The target is a bacterial phosphoglycolate phosphatase.

Target sequence: MKRLSGWAVFDLDGTLVDTLDEITAALNRVLIRHRRKVLGREEVRDLVGHGPNTLLERAWSRTGLAAKRGEATELADEYSTEYERNPAGMSRPYPGVGAGLQRLQQLGWKMGVCTNKHGEAARELIRELGWDSWIRVIVSGDETFRKPDPRPLWMALRRLGAVPGRHLFIGDSEVDLLTAQRAGVEAVFLGHGYGQAGGFQVRSFLDPVDFFRWMAQSGPRVVVKRGARRA

Starting minibinder sequence: SDDDGLSDEEKEEKVKALQMAAFLVILKFFKMAEEGKPLSDEDKEEIRDMIETLEENAKKAPPSAADSFNYAVKALKEFLQ

This is the structural model for those sequences.
């Protein structure tokens, strides 16, 4: 029996942490400043997952005239500033995620995050949750390429020191599943988040506890041979 | 086709093996690029050989596998620029 090595990369928003209320609050402060109507939590749920530029483009189209050429980037910067100024007091891990991540760390999984969220916000959230000793790599929307381009996922796996073994990307949306497909990496879909699996045929879990239980049973693992070997 | 006698499982295993091989080559050269190391002639040949293999297999692969191979080719070509 041989030890299997495993690397697990996670999306953040909607996968590990429910950040939707905090995103909504920051987005609405920008909307109000620009004299636009506010959006409700469920309206914002439909807009997240593609990074701040796309979030602001979509929010602008939903609340009046579409953003002008180049304006979405400036609005995204403004949004990110608003997000960073407000304490992360509304964001909560989904039930079972903290304990699940701890268990995977104990089993030897190498874990990272691949997110379209801005990097300062992502790093602060992971640190505040006390996960920075388990989540050793964060690849964020600050990188040159964003999901569904496969390069952020490849970069996360490289920085985790990935070698031949088991590699997984776990997310809550079609963006994540398309990223994994393009990267040639096995995907897992978590249905508790903000997005949908679409037409992808993919291993799926509604409850994070079931996902973490499955991970613990599937690998990586140290296989202890039956029958003692003398030292 | 090459290996017309292959089962669906055997074809899928070959696709996964090529994806893994391409992935490991990409990780190697991402590491070198981040470290600022120049490519040797041998490195460039390794990249070109992988590109040729991926392009040939993309012609006969299912759409999702072909998509994966084509993204790997795009990344590998950027290392040669």
């Amino acid at each position: 029996m041989k030890r299997l090595s495993g690397w697990a990369v996670f999306d953040l928003d909607g996968t590990l942490v429910d950040t939707l209320d905090e995103i909504t609050a920051a987005l609405n402060r920008v909307l109000i400043r620009h004299r636009r109507k506010v959006l409700g939590r469920e309206e914002v749920r439909d807009l997240v997952g593609h990074g701040p530029n796309t979030l602001l483009e979509r929010a602008w189209s939903r609340t009046g005239l579409a953003a002008k050429r180049g304006e979405a980037t400036e609005l995204a910067d403004e949004y990110s500033t608003e997000y960073e100024r407000n304490p992360a007091g509304m964001s909560r891990p989904y039930p079972g995620v903290g304990a699940g991540l701890q268990r995977l760390q104990q089993l030897g999984w190498k874990m990272g995050v691949c997110t379209n969220k801005h990097g300062e916000a992502a790093r602060e959230l992971i640190r505040e949750l006390g996960w920075d000793s388990w989540i050793r790599v964060i690849v964020s929307g600050d990188e040159t390429f964003r999901k569904p381009d496969p390069r952020p996922l490849w970069m996360a796996l490289r920085r985790l020191g990935a070698v031949p073994g088991r590699h997984l990307f776990i997310g809550d949306s079609e963006v994540d599943l398309l990223t994994a497909q393009r990267a040639g990496v096995e995907a897992v879909f978590l249905g508790h988040g903000y997005g949908q699996a679409g037409g992808f045929q993919v291993r799926s879990f509604l409850d994070p506890v079931d996902f973490f239980r499955w991970m613990a049973q599937s690998g990586p693992r140290v296989v202890v041979k039956r029958g003692a070997r003398r030292a | 086709s090459d290996d017309d006698g292959l089962s669906d499982e055997e074809k899928e295993e070959k696709v996964k093996a090529l994806q893994m091989a391409a992935f490991l080559v990409i990780l190697k050269f991402f590491k070198m690029a981040e470290e600022g190391k120049p490519l040797s002639d041998e490195d460039k040949e390794e990249i070109r050989d992988m590109i040729e293999t991926l392009e040939e297999n993309a012609k006969k692969a299912p759409p999702s596998a072909a998509d994966s191979f084509n993204y790997a080719v795009k990344a590998l070509k950027e290392f040669l620029q």

All structures and binding effects described here are computed rather than measured, and may be mistaken.

## Candidate 1: Y71H

The modeled complex suggests that Y71H leaves binding about level with the parent, the best design so far and here the starting sequence. On binder helix 3, Y71 rests against target P150 and R182 and hydrogen-bonds to the latter. Histidine keeps both contacts without that bond, while binder D67 gains a hydrogen bond to target Q181. The swap is not kept.

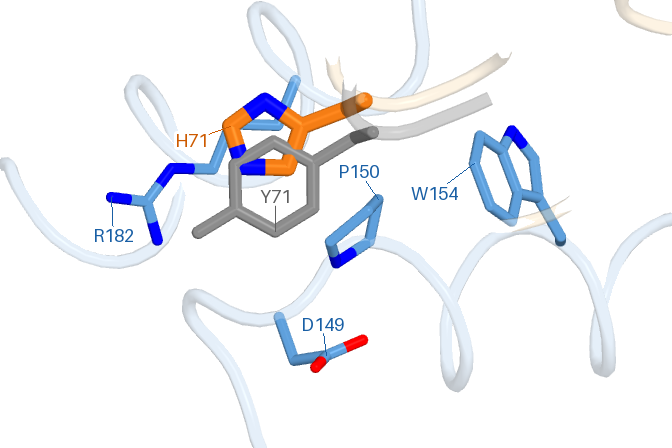
Y71H near target P150, W154 and R182, with the old side chain in gray, the new one in orange and target residues in blue. Dashes in these pictures mark polar contacts in a single prediction; a bond that most other predictions lack is treated as absent in the text.

## Candidate 2: L24G

The predicted binding call for L24G is a loss. L24, on binder helix 1, lies against target V163 and P164, whereas glycine only grazes target R158. The pose shifts: the binder picks up target M155 and F145, but its F23, L27 and F30 part from target H167, A162 and W154, respectively. A side chain here probably helps hold the helix in place, and the parent stays.

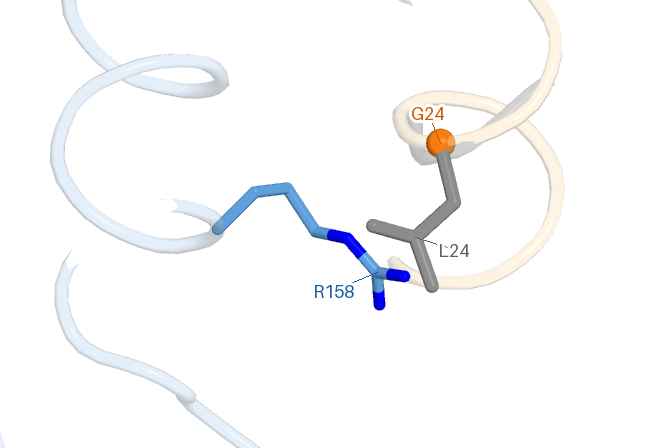
L24G near target R158, with the old binder superposed on the new pose.

## Candidate 3: F30D

Relative to the parent, F30D is predicted to leave the association essentially unaltered. F30, on binder helix 1, contacts target R151, W154 and R158. Aspartate retains only R158, now with a salt bridge, and binder L27 and A75 lose touch with target A162 and W154, respectively. The charge pairing may offset the lost packing. The swap is not adopted.

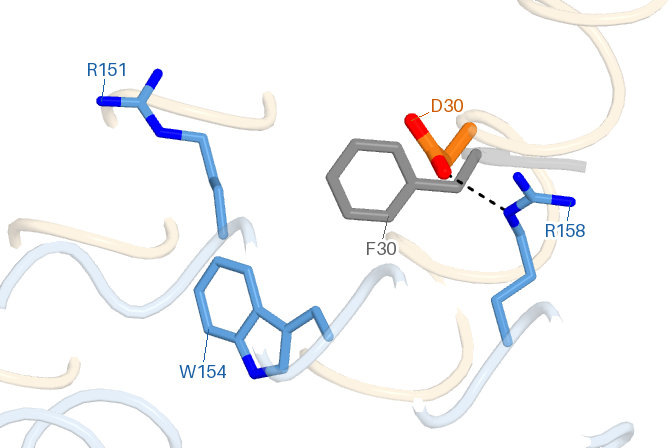
F30D with target R151, W154 and R158.

## Candidate 4: F30M

With F30M on the binder, predicted affinity rises greatly over the parent. Methionine keeps target W154 and R158 and exchanges R151 for M155, while binder K31 comes to rest on target R158. A flexible nonpolar chain may fit this surface better than a rigid ring. This candidate becomes the parent.

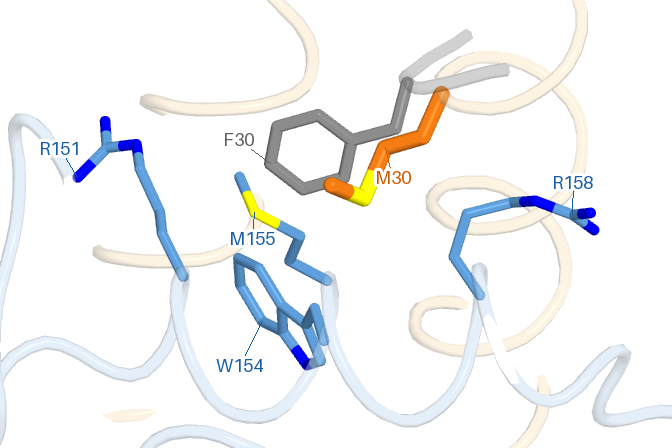
F30M with target R151, W154, M155 and R158.

## Candidate 5: L24M

L24M enters as a predicted improvement on the parent. In this background the leucine reaches only target P164, whereas methionine spans V163 and P164, plausibly because its longer chain covers more of this nonpolar loop. Elsewhere, binder D67 gains a hydrogen bond to target Q181 and binder L27 loses target A162. The swap is carried forward with F30M.

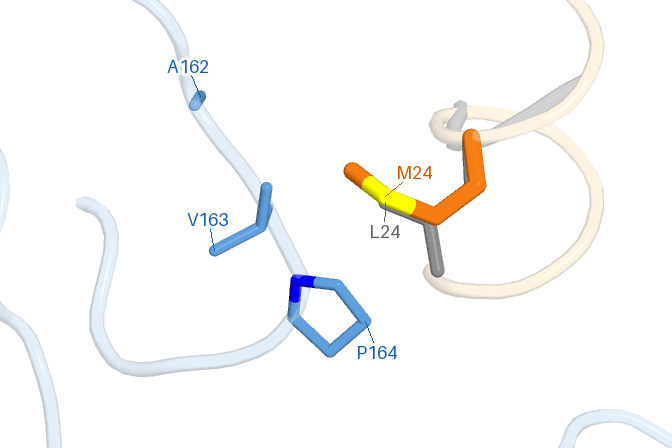
L24M beside target A162, V163 and P164.

## Candidate 6: S68E

The S68E swap is predicted to compromise affinity. S68, on binder helix 3, only brushes target Q181, R182 and G184. Glutamate settles against R182 and G184 but forms no salt bridge. Binder E34 gains one with target R159, while binder D67 loses its hydrogen bond to target Q181. That loss, or an unpaired carboxylate at the interface, may be responsible. Serine stays.

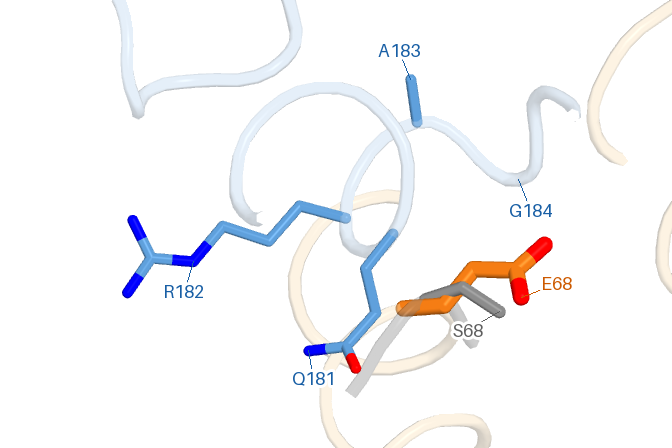
S68E with target Q181, R182, A183 and G184.

## Candidate 7: Y71H

Modeling suggests that Y71H, now on the parent carrying M24 and M30, does not appreciably change binding. Histidine again holds target P150 and R182 without the hydrogen bond to R182. No new bond appears elsewhere this time, which implies that the tyrosine hydroxyl contributes little. The parent keeps Y71.

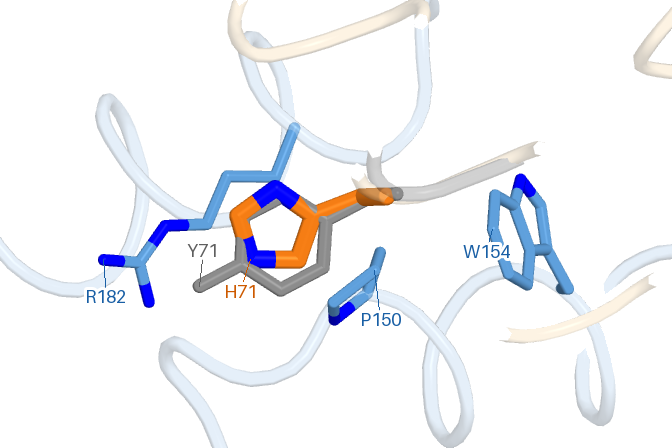
Y71H with target P150, W154 and R182.

## Candidate 8: Y71V

For Y71V, the computed call is a loss of binding. Valine still touches target P150 and R182 but lacks the hydrogen bond, and the design falls behind even though binder K74 no longer sits near the like charge of target R151. Since histidine also lacks that bond, the likelier cause is the missing flat ring, a shape suited to lying against proline and arginine. The swap is dropped.

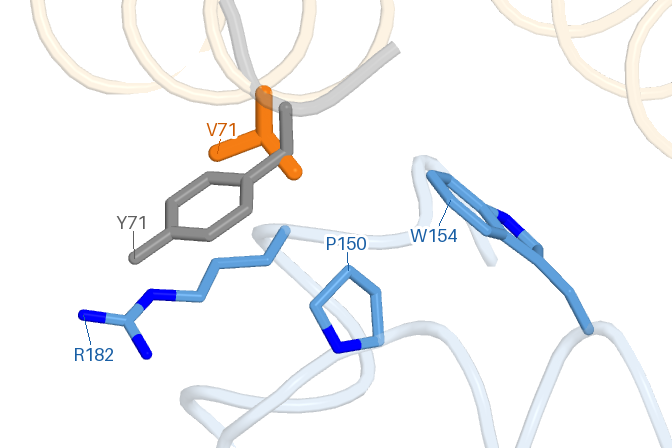
Y71V with target P150, W154 and R182.

## Candidate 9: Y71D

Relative to the parent, Y71D greatly weakens the modeled association. Aspartate contacts target P150 and R182 and replaces the hydrogen bond to R182 with a salt bridge, while binder D67 loses its bond to target Q181. The ion pair apparently cannot repay the loss of the ring and the cost of drawing a carboxylate out of water. Y71 remains.

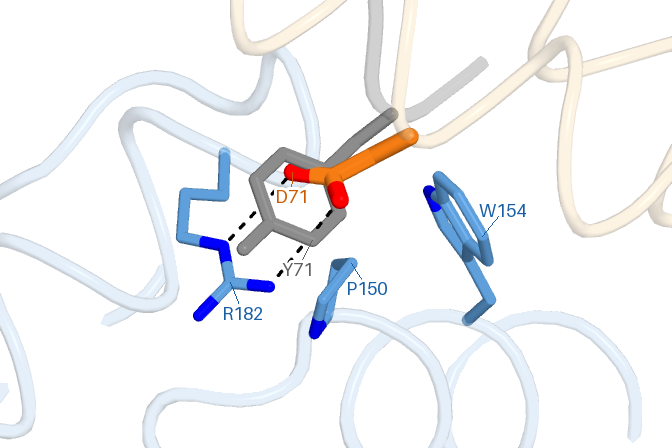
Y71D with target P150, W154 and R182.

## Candidate 10: M30R

With M30R on the binder, predicted affinity falls far below that of the parent. Methionine lies against target W154 and M155, but the arginine variant cannot be placed reliably, so its contacts are unknown. Repulsion from nearby target R151 and R158 is a reasonable inference, consistent with the earlier tolerance of aspartate here. M30 is retained.

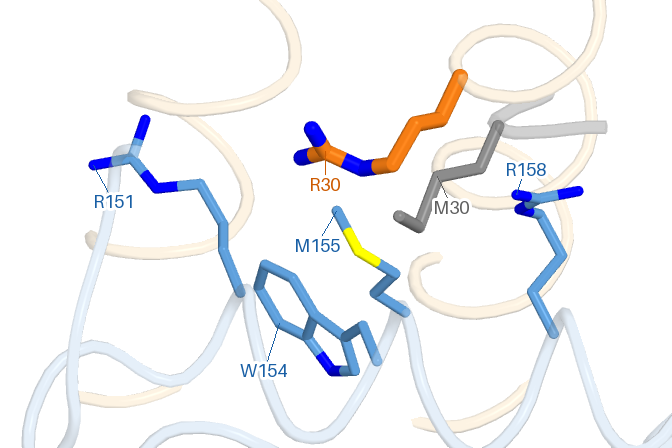
M30R with target R151, W154, M155 and R158.

## Candidate 11: S64A

S64A registers as no real change from the parent in predicted binding. At this position on binder helix 3, serine and alanine both touch target Q181, so the hydroxyl appears dispensable. The swap is not kept.

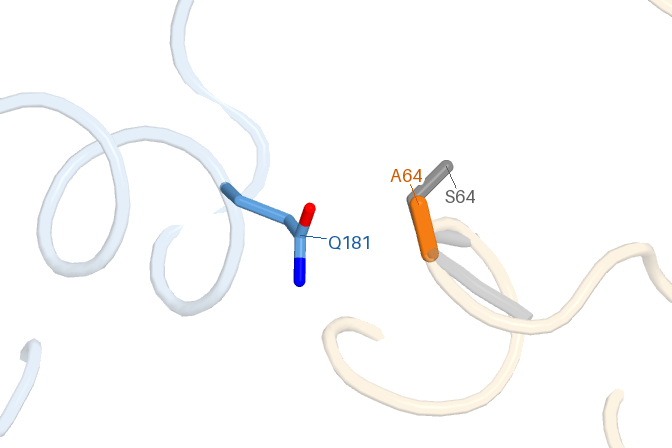
S64A beside target Q181.

## Candidate 12: F23R

The F23R swap boosts predicted affinity. F23, on binder helix 1, sits against target W154, L157 and H167. Arginine gives up W154 and L157, hydrogen-bonds to target H167 and the backbone of G184, and lies along V185. Its long chain and terminal hydrogen-bond donors seem to satisfy polar groups that a phenyl ring cannot. R23 joins M24 and M30 in the new parent.

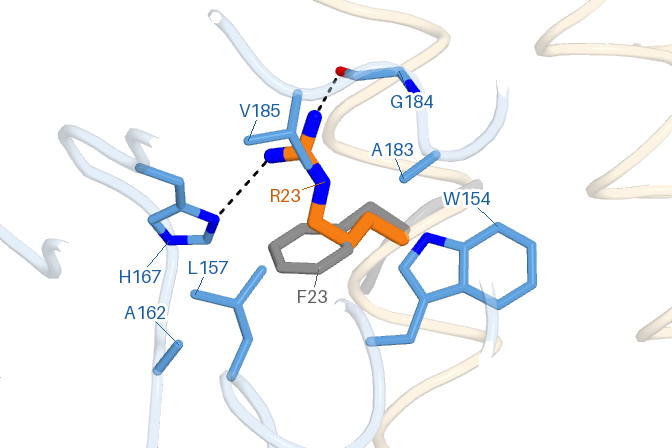
F23R among target W154, L157, H167, G184 and V185.

## Candidate 13: S68H

The modeled complex suggests that S68H binds about as well as the parent. Where serine makes only glancing contact, histidine meets target R182, A183 and G184 and hydrogen-bonds to the A183 backbone. Binder Q19 loses target G184, which may cancel the benefit. Tolerance of histidine argues that size alone does not explain the earlier glutamate result. The parent is unchanged.

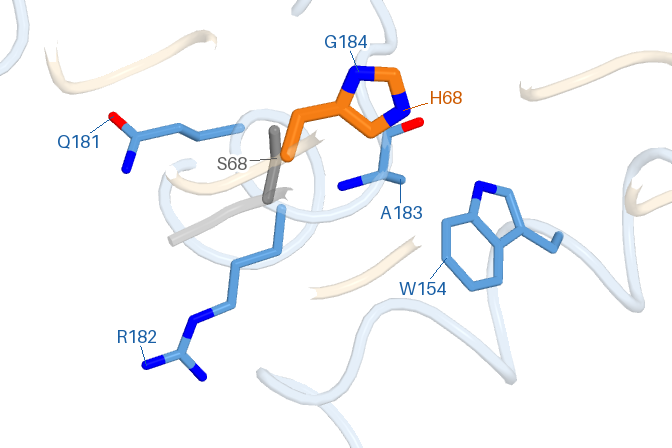
S68H with target Q181, R182, A183 and G184.

## Candidate 14: A75Y

The predicted binding call for A75Y is no appreciable change. A75, on binder helix 3, touches target W154. Tyrosine keeps that contact, extends to target P150 and R151, and hydrogen-bonds to D149 and R151. The contacts do not explain why this brings no gain, and alanine stays.

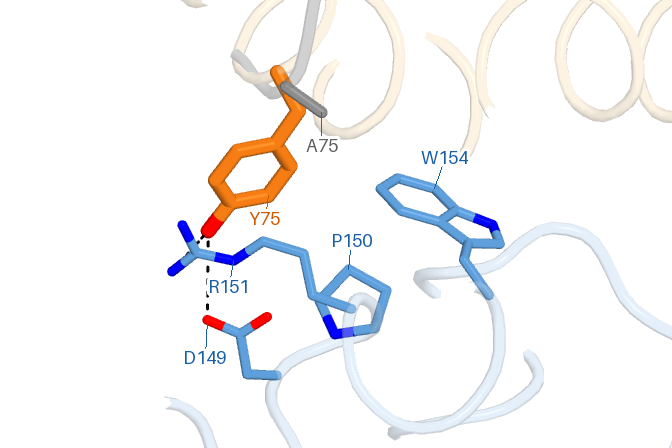
A75Y with target D149, P150, R151 and W154.

## Candidate 15: A72S

Compared with the parent, A72S is expected to leave the association much as it is. Both residues, on binder helix 3, only skim target W154, and the added hydroxyl finds no partner on the target. The swap is not carried forward.

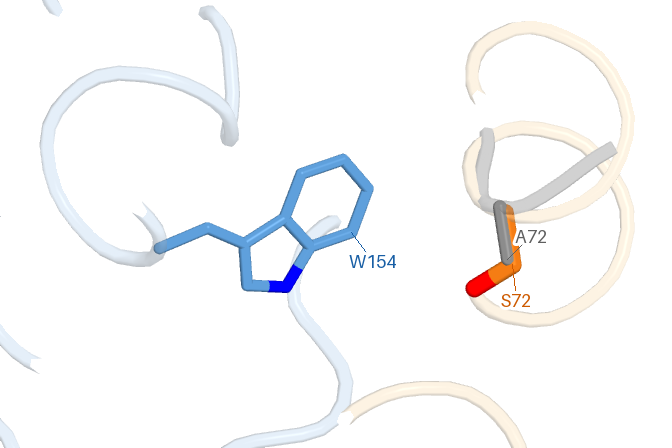
A72S near target W154.

## Candidate 16: L27I

With L27I on the binder, computed affinity roughly matches the parent. L27, on binder helix 1, contacts target W154, L157 and R158, and isoleucine retains L157 and R158. Losing W154 may matter little because other binder residues still cover it. Leucine is retained.

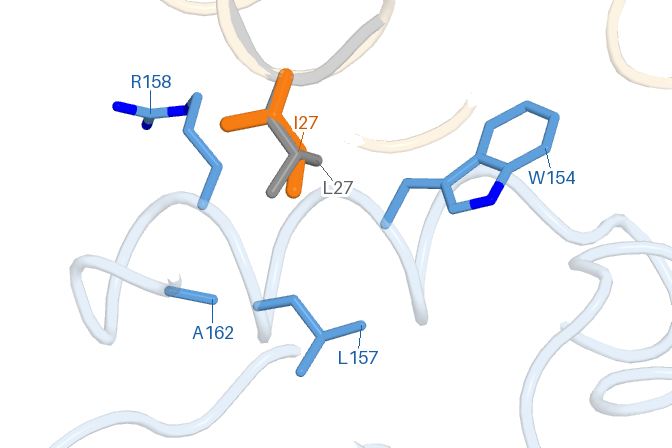
L27I with target W154, L157, R158 and A162.

## Candidate 17: M24E

M24E comes in about level with the parent in predicted binding. Glutamate keeps target P164 but loses V163. Taken with the glycine and leucine results, this suggests that a long, flexible chain reaching P164 matters more than strictly nonpolar character. M24 stays.

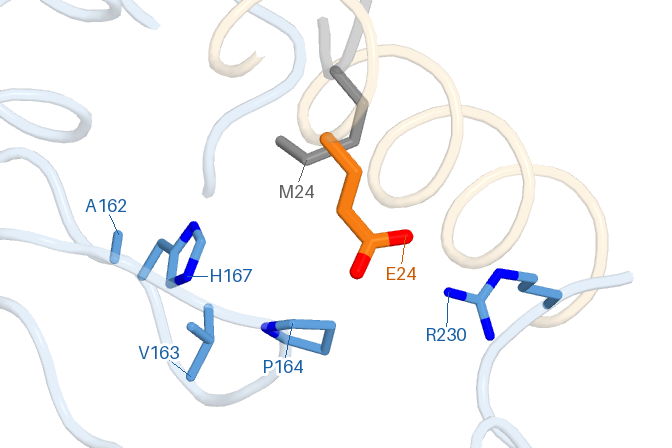
M24E near target V163, P164, H167 and R230.

## Final design and target preferences

The best design is candidate 12, which carries F23R, L24M and F30M. It is predicted to bind far better than the starting design, and its interface is modeled with confidence.

Final sequence: SDDDGLSDEEKEEKVKALQMAARMVILKFMKMAEEGKPLSDEDKEEIRDMIETLEENAKKAPPSAADSFNYAVKALKEFLQ

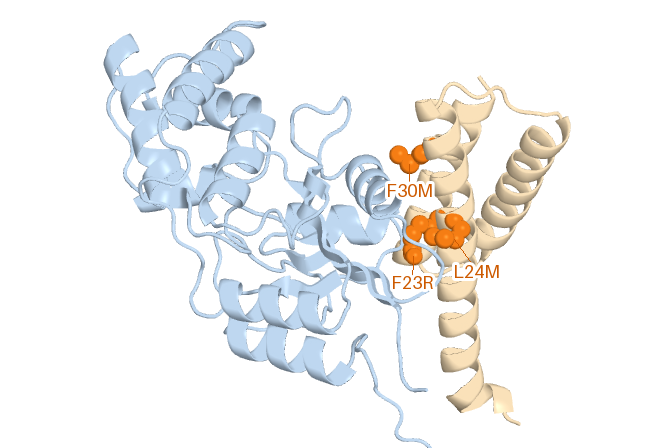
The final complex, with the target in pale blue, the binder in pale orange and side chains that differ from the start as orange spheres.

The predictions favor a binder whose helix 1 covers target W154 and its neighbors with nonpolar side chains, here I26, L27 and M30, while binder E34 pairs with target R158 and R159. Methionine at binder position 30 gives the largest predicted gain. Position 24 favors a long side chain reaching target P164, and position 23 favors arginine over phenylalanine, with hydrogen bonds to target H167 and the G184 backbone. On binder helix 3, position 71 favors a ring, tyrosine or histidine, against target P150 and R182, with binder D67 bonding to target Q181 and binder E78 to target R151.

Conservative swaps at binder positions 27, 64 and 72 are predicted to be neutral, as are the added contacts of H68 and Y75. The predictions disfavor glycine at 24, arginine at 30, glutamate at 68, and valine or especially aspartate at 71. Although the target site is rich in arginine, none of the acidic swaps improves predicted binding, so local fit appears a better guide than opposite charge alone.